# Shaping a nanobody against a DUF86 domain-containing protein

The site on this DUF86 domain-containing protein poses a problem of mixed chemistry. Its helices display nonpolar side chains among charged ones, and an adjoining loop exposes polar backbone. A binder must cover the nonpolar surface while leaving nearby polar groups with either water or a new partner.

Target sequence: MSEITDRDYLDHIREAVRRTVSYTEQMTYEEFLEDIKTQDAVVRNIEIIGEAIKNLSEELRNRYSEIQWKSMAGMRDKLIHHYFGVNFSIVWKVAKEELPEIIKLIEKIAEIEKKTG

Starting nanobody sequence: EVQLVESGGGVVQPGGSLRLSCAASGFTSNRSLMYWYRQAAGIERELIASISSKGAARYVDSVKGRFTISRDNSENTMYLQMNSLRAEDTGLYYCARDELPSNPSGRSPYSAYEYWGQGTLVTVSS

Folding the sequences together gives this model.
Amino acid sequence: MSEITDRDYLDHIREAVRRTVSYTEQMTYEEFLEDIKTQDAVVRNIEIIGEAIKNLSEELRNRYSEIQWKSMAGMRDKLIHHYFGVNFSIVWKVAKEELPEIIKLIEKIAEIEKKTG
Amino acid sequence: EVQLVESGGGVVQPGGSLRLSCAASGFTSNRSLMYWYRQAAGIERELIASISSKGAARYVDSVKGRFTISRDNSENTMYLQMNSLRAEDTGLYYCARDELPSNPSGRSPYSAYEYWGQGTLVTVSS
């Protein structure tokens, strides 16, 4: 059996971001608030992203210590800090503003790790 | 205003050596990933080496053992020592930098600003 590698976790992050962008493309915030299926799908993908970041090796995180790995891993925790449940304004901000920046960094790291030793 | 300026390109015979420099000015953060890319005529620009702010260096297979990337954070300068040069190494060499703000106000904490130099030409010919 093969173990899940840093490259596999990076790929999980990339796919989850791709899905989130696709789900929210051509959608307004008001439409998002009325679309429970999309809300659930986006929240799930943000959780996948945070989990995958937490599973990246300490070696990889130390190699790119410029990146705020702890903050990225904790973005799912920002969604659920109210006793009312999920804060969808934060979910929307993460999906539309934070994930596009995160993916740029992740793709660069994936490229470096794939092409170099 | 921020700027990356490459220097050290030139014409050299096969087997020769060159040392490229990339001087960075105007940057306010010490947190950066820096890279050398090269572009041969008719080919897409390719990554050849990267270096973290703490000096972790990585290389593509085609240059490993022949090229050494380094950086001097106090002088905000990156270098590429190129040894055992081959005709295939001919191309325009670009310095690139992803600047990560230490504590960005009004932006995502994960933002990186990508900067490129103008390139310095390396020609390896007999």
């Amino acid at each position: 059996m093969s173990e899940i590698t840093d490259r596999d976790y990076l790929d999980h992050i990339r796919e989850a971001v791709r899905r989130t962008v696709s789900y929210t493309e051509q959608m307004t915030y008001e439409e998002f608030l009325e679309d429970i299926k999309t809300q659930d799908a986006v929240v799930r993908n943000i959780e996948i992203i945070g989990e995958a970041i937490k599973n990246l090796s300490e070696e990889l995180r130390n190699r790119y210590s410029e990146i705020q790995w702890k903050s990225m891993a904790g973005m799912r925790d920002k969604l659920i800090h109210h006793y009312f449940g999920v804060n969808f304004s934060i979910v929307w901000k993460v999906a539309k503003e934070e994930l596009p920046e995160i993916i740029k960094l992740i793709e660069k790291i994936a490229e470096i790790e794939k092409k170099t030793g | 205003e921020v700027q990356l300026v490459e220097s050290g390109g030139g014409v050299v015979q096969p087997g020769g050596s060159l040392r490229l420099s990339c001087a960075a000015s105007g940057f306010t953060s010490n947190r950066s990933l820096m890279y050398w890319y090269r572009q041969a005529a008719g080919i897409e620009r390719e990554l050849i080496a990267s270096i973290s702010s703490k000096g972790a260096a990585r290389y593509v297979d085609s240059v490993k053992g022949r090229f050494t990337i380094s950086r001097d954070n106090s002088e905000n300068t990156m270098y590429l020592q190129m040894n055992s040069l081959r005709a295939e190494d001919t191309g325009l060499y670009y310095c690139a930098r992803d600047e990560l703000p230490s504590n960005p106000s009004g932006r995502s904490p994960y933002s990186a600003y990508e900067y490129w130099g103008q390139g310095t030409l390396v020609t390896v010919s007999s």

All structures here, like all gains, losses and neutral effects, are computed rather than measured. Each variant carries edits to the binder and is compared with the reference, the best design so far, beginning with the starting nanobody.

## 1. Y110L

The binder is modified through Y110L, and its predicted affinity falls. In CDR3, Y110 lies against target S71, M72, E98 and I102 and hydrogen-bonds to the S71 backbone. Leucine retains only M72 and I102, suggesting that it covers this patch less well than an aromatic ring. The edit is dropped.

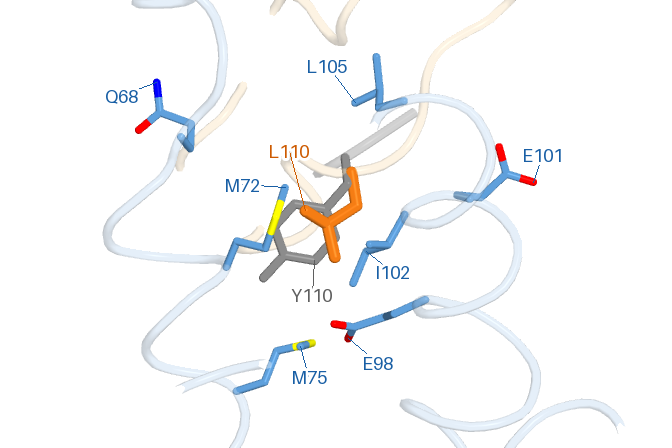
Y110L near target M72, E98 and I102, with the old side chain gray, the new one orange and target residues blue. The close-ups each come from a single predicted structure, whose polar contacts are dashed; a bond that most other predictions lack is treated as absent in the text.

## 2. S50R

For the S50R variant, predicted binding deteriorates sharply. The small S50 of CDR2 rests against target I112. The variant cannot be placed reliably on the target, so its contacts are unknown, but a long, charged side chain plausibly fits poorly beside this nonpolar residue. Serine stays.

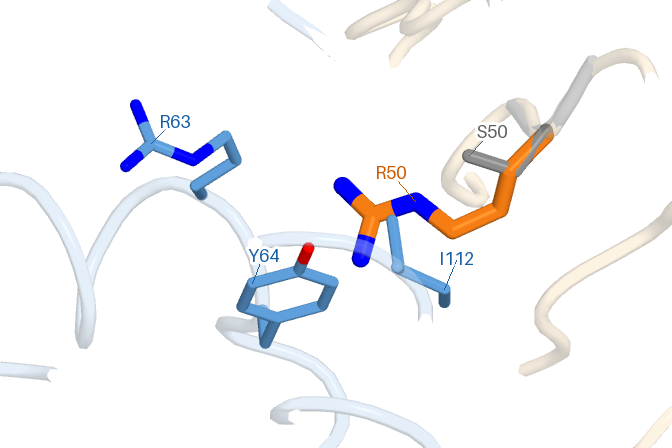
S50R laid onto the earlier design's pose, near target R63, Y64 and I112.

## 3. S53Y and Y110F

With S53Y and Y110F, the binder's modelled hold on the target loosens greatly. In the reference, S53 of CDR2 hydrogen-bonds to target E66, and Y110 to the backbone of target S71. No dependable complex emerges to show which edit is responsible, and neither is kept.

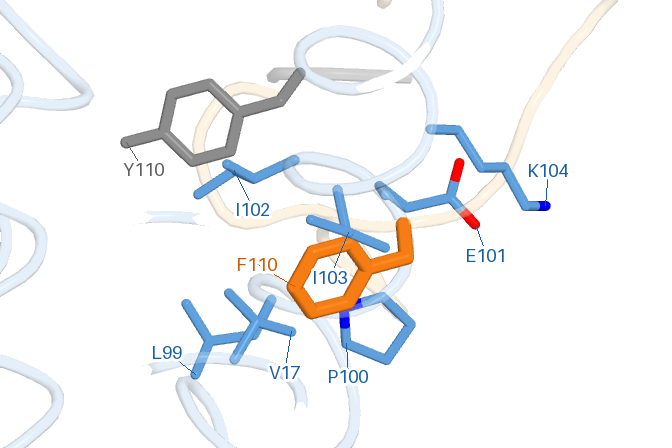
Y110F superimposed on the earlier design's pose, with target residues including V17, E101 and I102.

## 4. R58Q and D98L

The variant with R58Q and D98L shows improved predicted binding. R58 in CDR2 forms a salt bridge with target E113 but lies close to the positive target R63. Glutamine removes that pairing of like charges and hydrogen-bonds to target Y64, E113 and T116.

In CDR3, D98L trades a salt bridge with target K108 for packing against it, and binder Y37 gains a hydrogen bond to that lysine. Binder S53 loses some contact with target E66. Reduced repulsion or better packing could explain the gain, and both edits enter the reference.

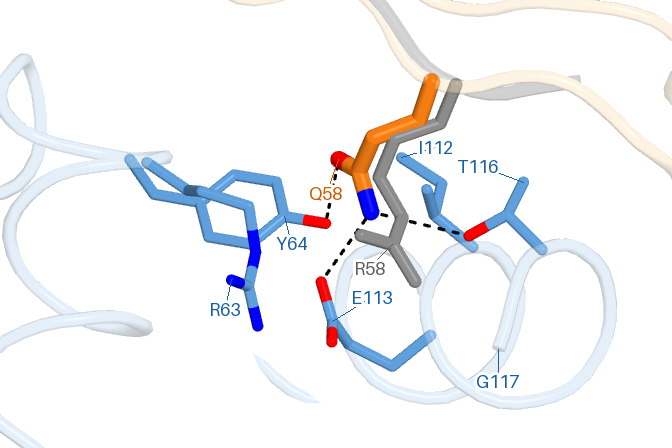
R58Q among target R63, Y64, E113 and T116.

## 5. L33G and E114D

Through L33G and E114D, the binder's computed affinity rises. L33 in CDR1 leans on target Y64 and E66, whereas glycine only grazes E66. In CDR3, the shorter D114 preserves the salt bridge that E114 makes with target K108.

Binder S52 gains contacts with target N62 and R63, and binder R31 with target Q68, although others, including the bond from binder Y37, disappear. Removing bulk may let the neighboring loops settle closer, but neither edit is tested alone. Both are carried forward.

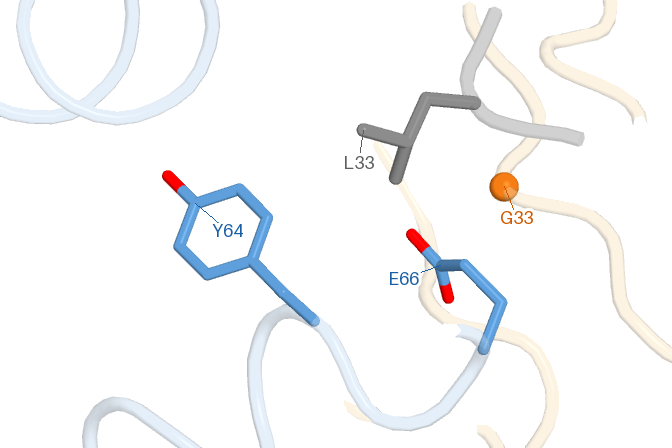
L33G beside target Y64 and E66.

## 6. Y59F and P101K

For the Y59F and P101K variant, binding is expected to deteriorate severely. Y59 in CDR2 only brushes target T116, as P101 in CDR3 does target Q68. These marginal contacts do not explain the loss, and the variant has no trustworthy placement. The reference stands.

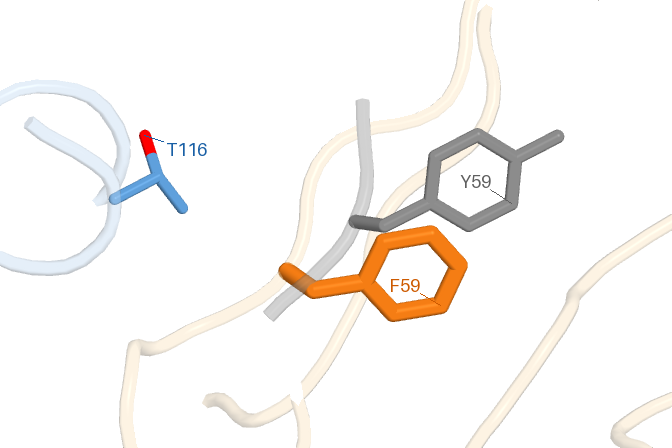
Y59F beside target T116.

## 7. S53Y and Y110F

With S53Y and Y110F applied to the current reference, the predicted hold loosens. Binder Y53 keeps its backbone hydrogen bonds to target S65 and E66 but lacks those made by the serine side chain. Binder F110 still covers its patch, without the tyrosine's hydrogen bonds to target S71 and M72. Both edits remove polar contacts, so this comparison alone cannot assign the cost. The pair is set aside.

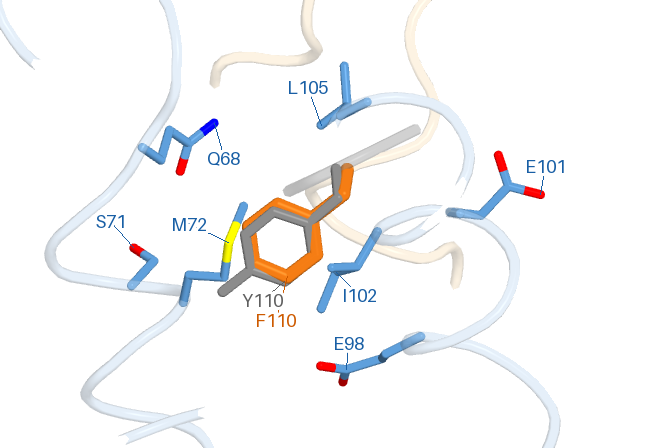
Y110F against target S71, M72, E101, I102 and L105.

## 8. G106Q and A112V

The variant with G106Q and A112V shows greatly reduced binding in the prediction. Within CDR3, G106 has no persistent target contact, and A112 merely skims target E101 and L105. No reliable complex is obtained. Larger side chains might disturb the loop's shape, but the contacts offer no explanation. Both edits are discarded.

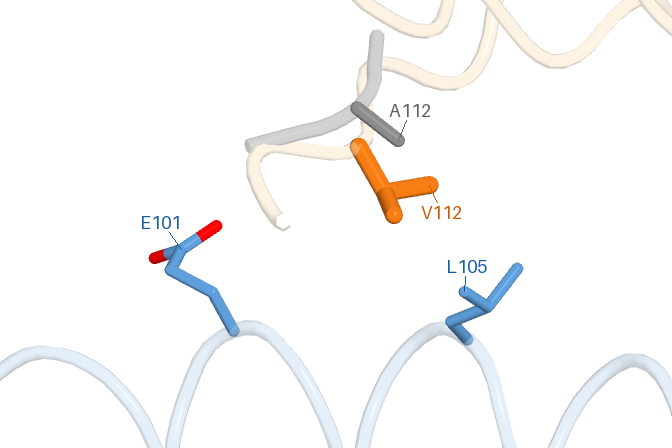
A112V near target E101 and L105.

## 9. Q58V

The binder is altered through Q58V, and its predicted affinity falls steeply. Q58 hydrogen-bonds to target Y64, E113 and T116, which valine's short, nonpolar side chain cannot do. Although the variant's placement is uncertain, this single edit suggests that the position needs reach and polarity. Glutamine stays.

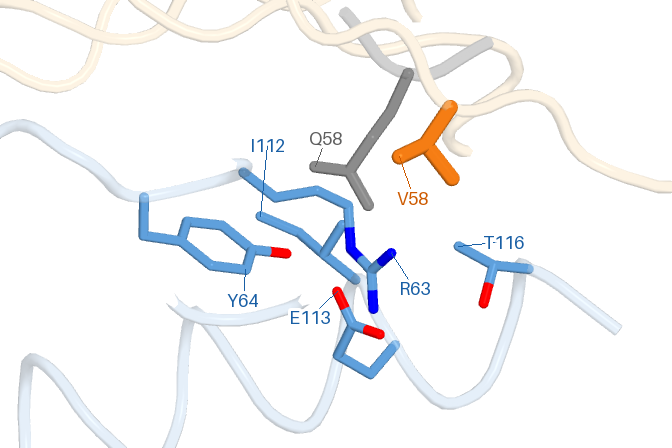
Q58V among target R63, Y64, E113 and T116.

## 10. R31P and S32N

For the R31P and S32N variant, computed binding deteriorates markedly. In CDR1, R31 hydrogen-bonds to the backbone of target E66 and lies along E66 and Q68, while S32 hardly reaches E66. Proline cannot donate a hydrogen bond and restricts the backbone, making it a plausible cause. Without a credible complex or separate variants, however, asparagine remains suspect too. Neither is retained.

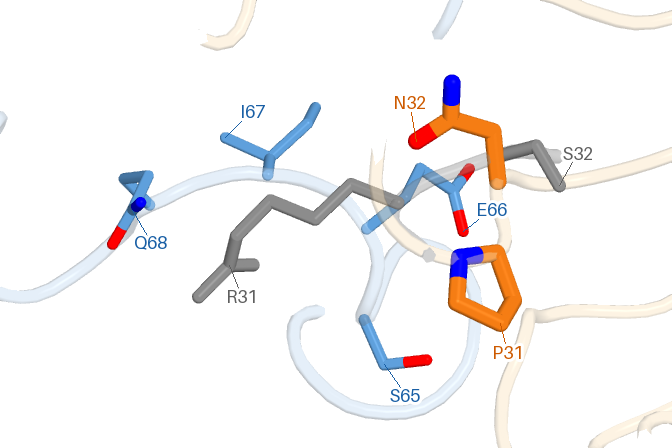
R31P and S32N laid onto the earlier design's pose, beside target S65, E66, I67 and Q68.

## 11. Q58R and L100F

With Q58R and L100F, the modelled hold becomes much looser. Binder R58 recovers its salt bridge to target E113, but again approaches target R63 and lacks the hydrogen bond to target Y64. In CDR3, F100 meets target E66, I67 and L105, just as leucine does. Elsewhere, binder R31 loses its contacts with the target loop. Renewed repulsion, the bulkier ring or both may be responsible, and the reference is unchanged.

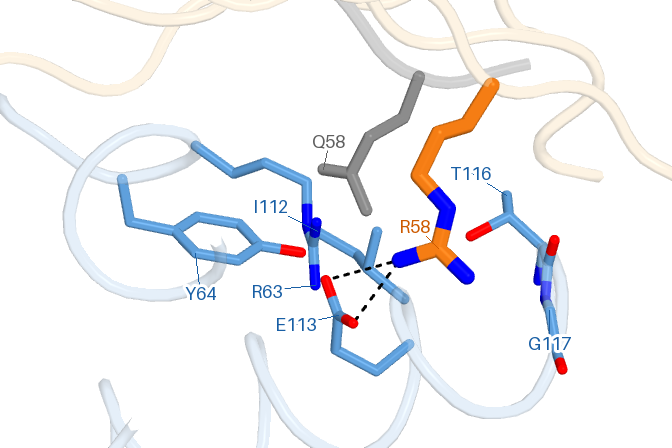
Q58R near target R63, Y64, E113 and T116.

## 12. A56V and S102R

The variant with A56V and S102R shows essentially unchanged predicted binding. In CDR2, V56 adds target N62 to alanine's contact with target R63. In CDR3, R102 only grazes target Q68, as serine does. These positions appear to tolerate the larger residues without a net benefit, so neither edit is adopted.

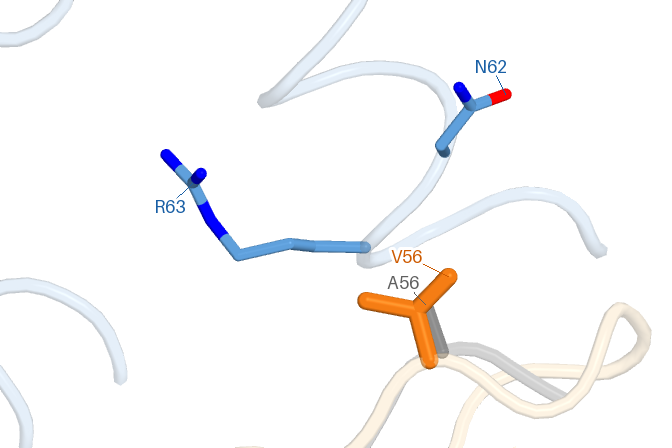
A56V beside target N62 and R63.

## 13. S32Y and L98Q

Through S32Y and L98Q, the binder's expected affinity falls sharply. Binder S32 has little contact with target E66, while binder L98 rests on target K108. The variant finds no convincing position on the target. Crowding by tyrosine and loss of leucine's nonpolar packing are both possible causes, and both edits are rejected.

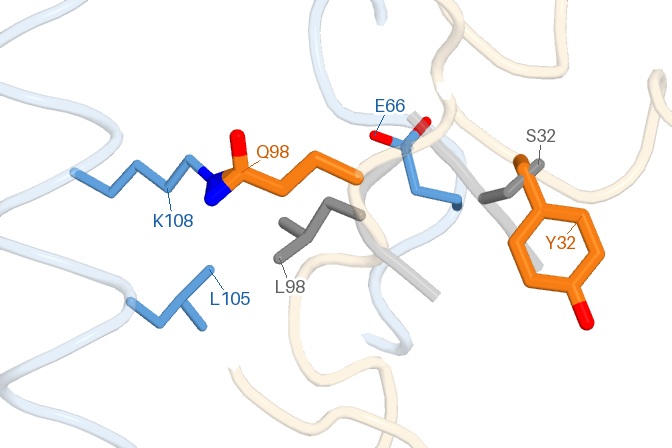
L98Q and S32Y with target E66, L105 and K108.

## 14. G33N and S52D

For the G33N and S52D variant, predicted binding deteriorates greatly. S52 in CDR2 hydrogen-bonds to target S65 and the backbone of target N62, and binder G33 sits at the edge of target E66. The new contacts cannot be established. Asparagine may refill the space that glycine opens, while aspartate may bring negative charge too near that glutamate. The reference stands.

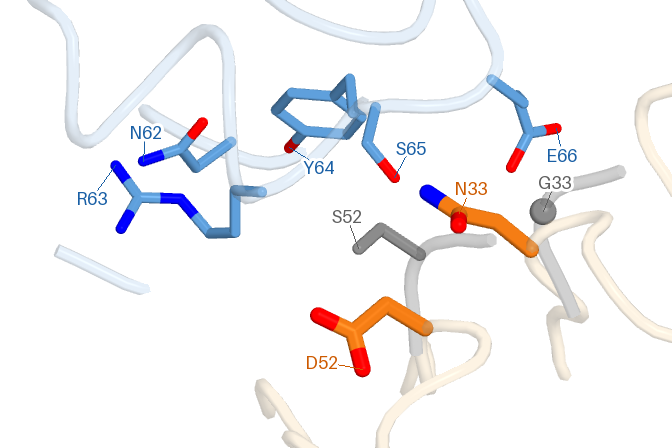
S52D and G33N along target N62, R63, Y64, S65 and E66.

## 15. Y110F

With Y110F alone, the predicted hold tightens. Phenylalanine gives up the hydrogen bonds to target S71 and M72 and the contact with target E98, but lies against target Q68, S71, M72, E101, I102 and L105. Taken with Y110L, this suggests that the patch rewards the ring and does not need the hydroxyl. Variant 7 differs from this one only by S53Y, which implicates that edit in its loss. Y110F is kept.

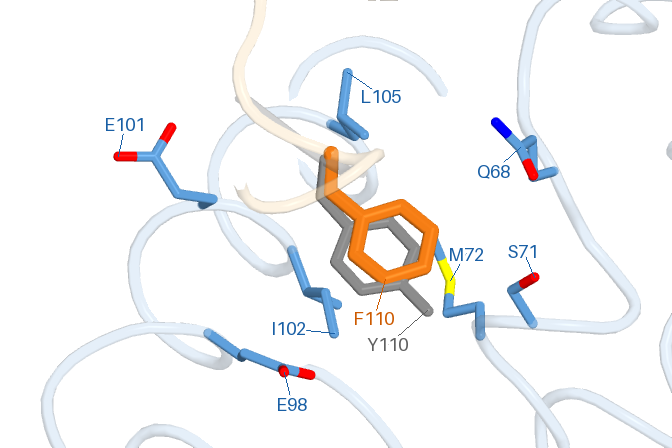
Y110F among target Q68, S71, M72, E101, I102 and L105.

## The resulting design

The best design overall carries L33G, R58Q, D98L, Y110F and E114D, and is predicted to bind far better than the starting nanobody.

Final sequence: EVQLVESGGGVVQPGGSLRLSCAASGFTSNRSGMYWYRQAAGIERELIASISSKGAAQYVDSVKGRFTISRDNSENTMYLQMNSLRAEDTGLYYCARLELPSNPSGRSPFSAYDYWGQGTLVTVSS

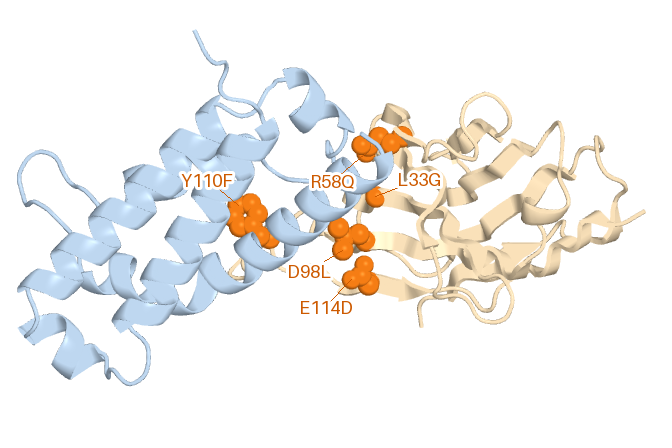
The whole final complex, with the target pale blue, the binder pale orange and side chains that differ from the start as orange spheres.

## What this target wants from a binder

On the helices, the predictions favor nonpolar cover. Binder position 110 does best with phenylalanine over target M72, I102 and L105. Binder L100 meets target I67 and L105, while binder Y35 and L47 cover target I112. Target K108 receives both packing from binder L98 and a salt bridge from binder D114.

Around the target loop, the predictions favor hydrogen bonding with little bulk: serines at binder positions 52 and 53, with glycine at 33. The longer binder R31 reaches the backbone of target E66, and neutral Q58 links target Y64, E113 and T116 without adding positive charge beside target R63. Several of these preferences rest on paired edits and remain tentative.

The clearest binder residues to avoid are arginine at 50, tyrosine at 53, valine at 58 and leucine at 110. Positions with little target contact also deserve caution, since paired edits there can bring large predicted losses.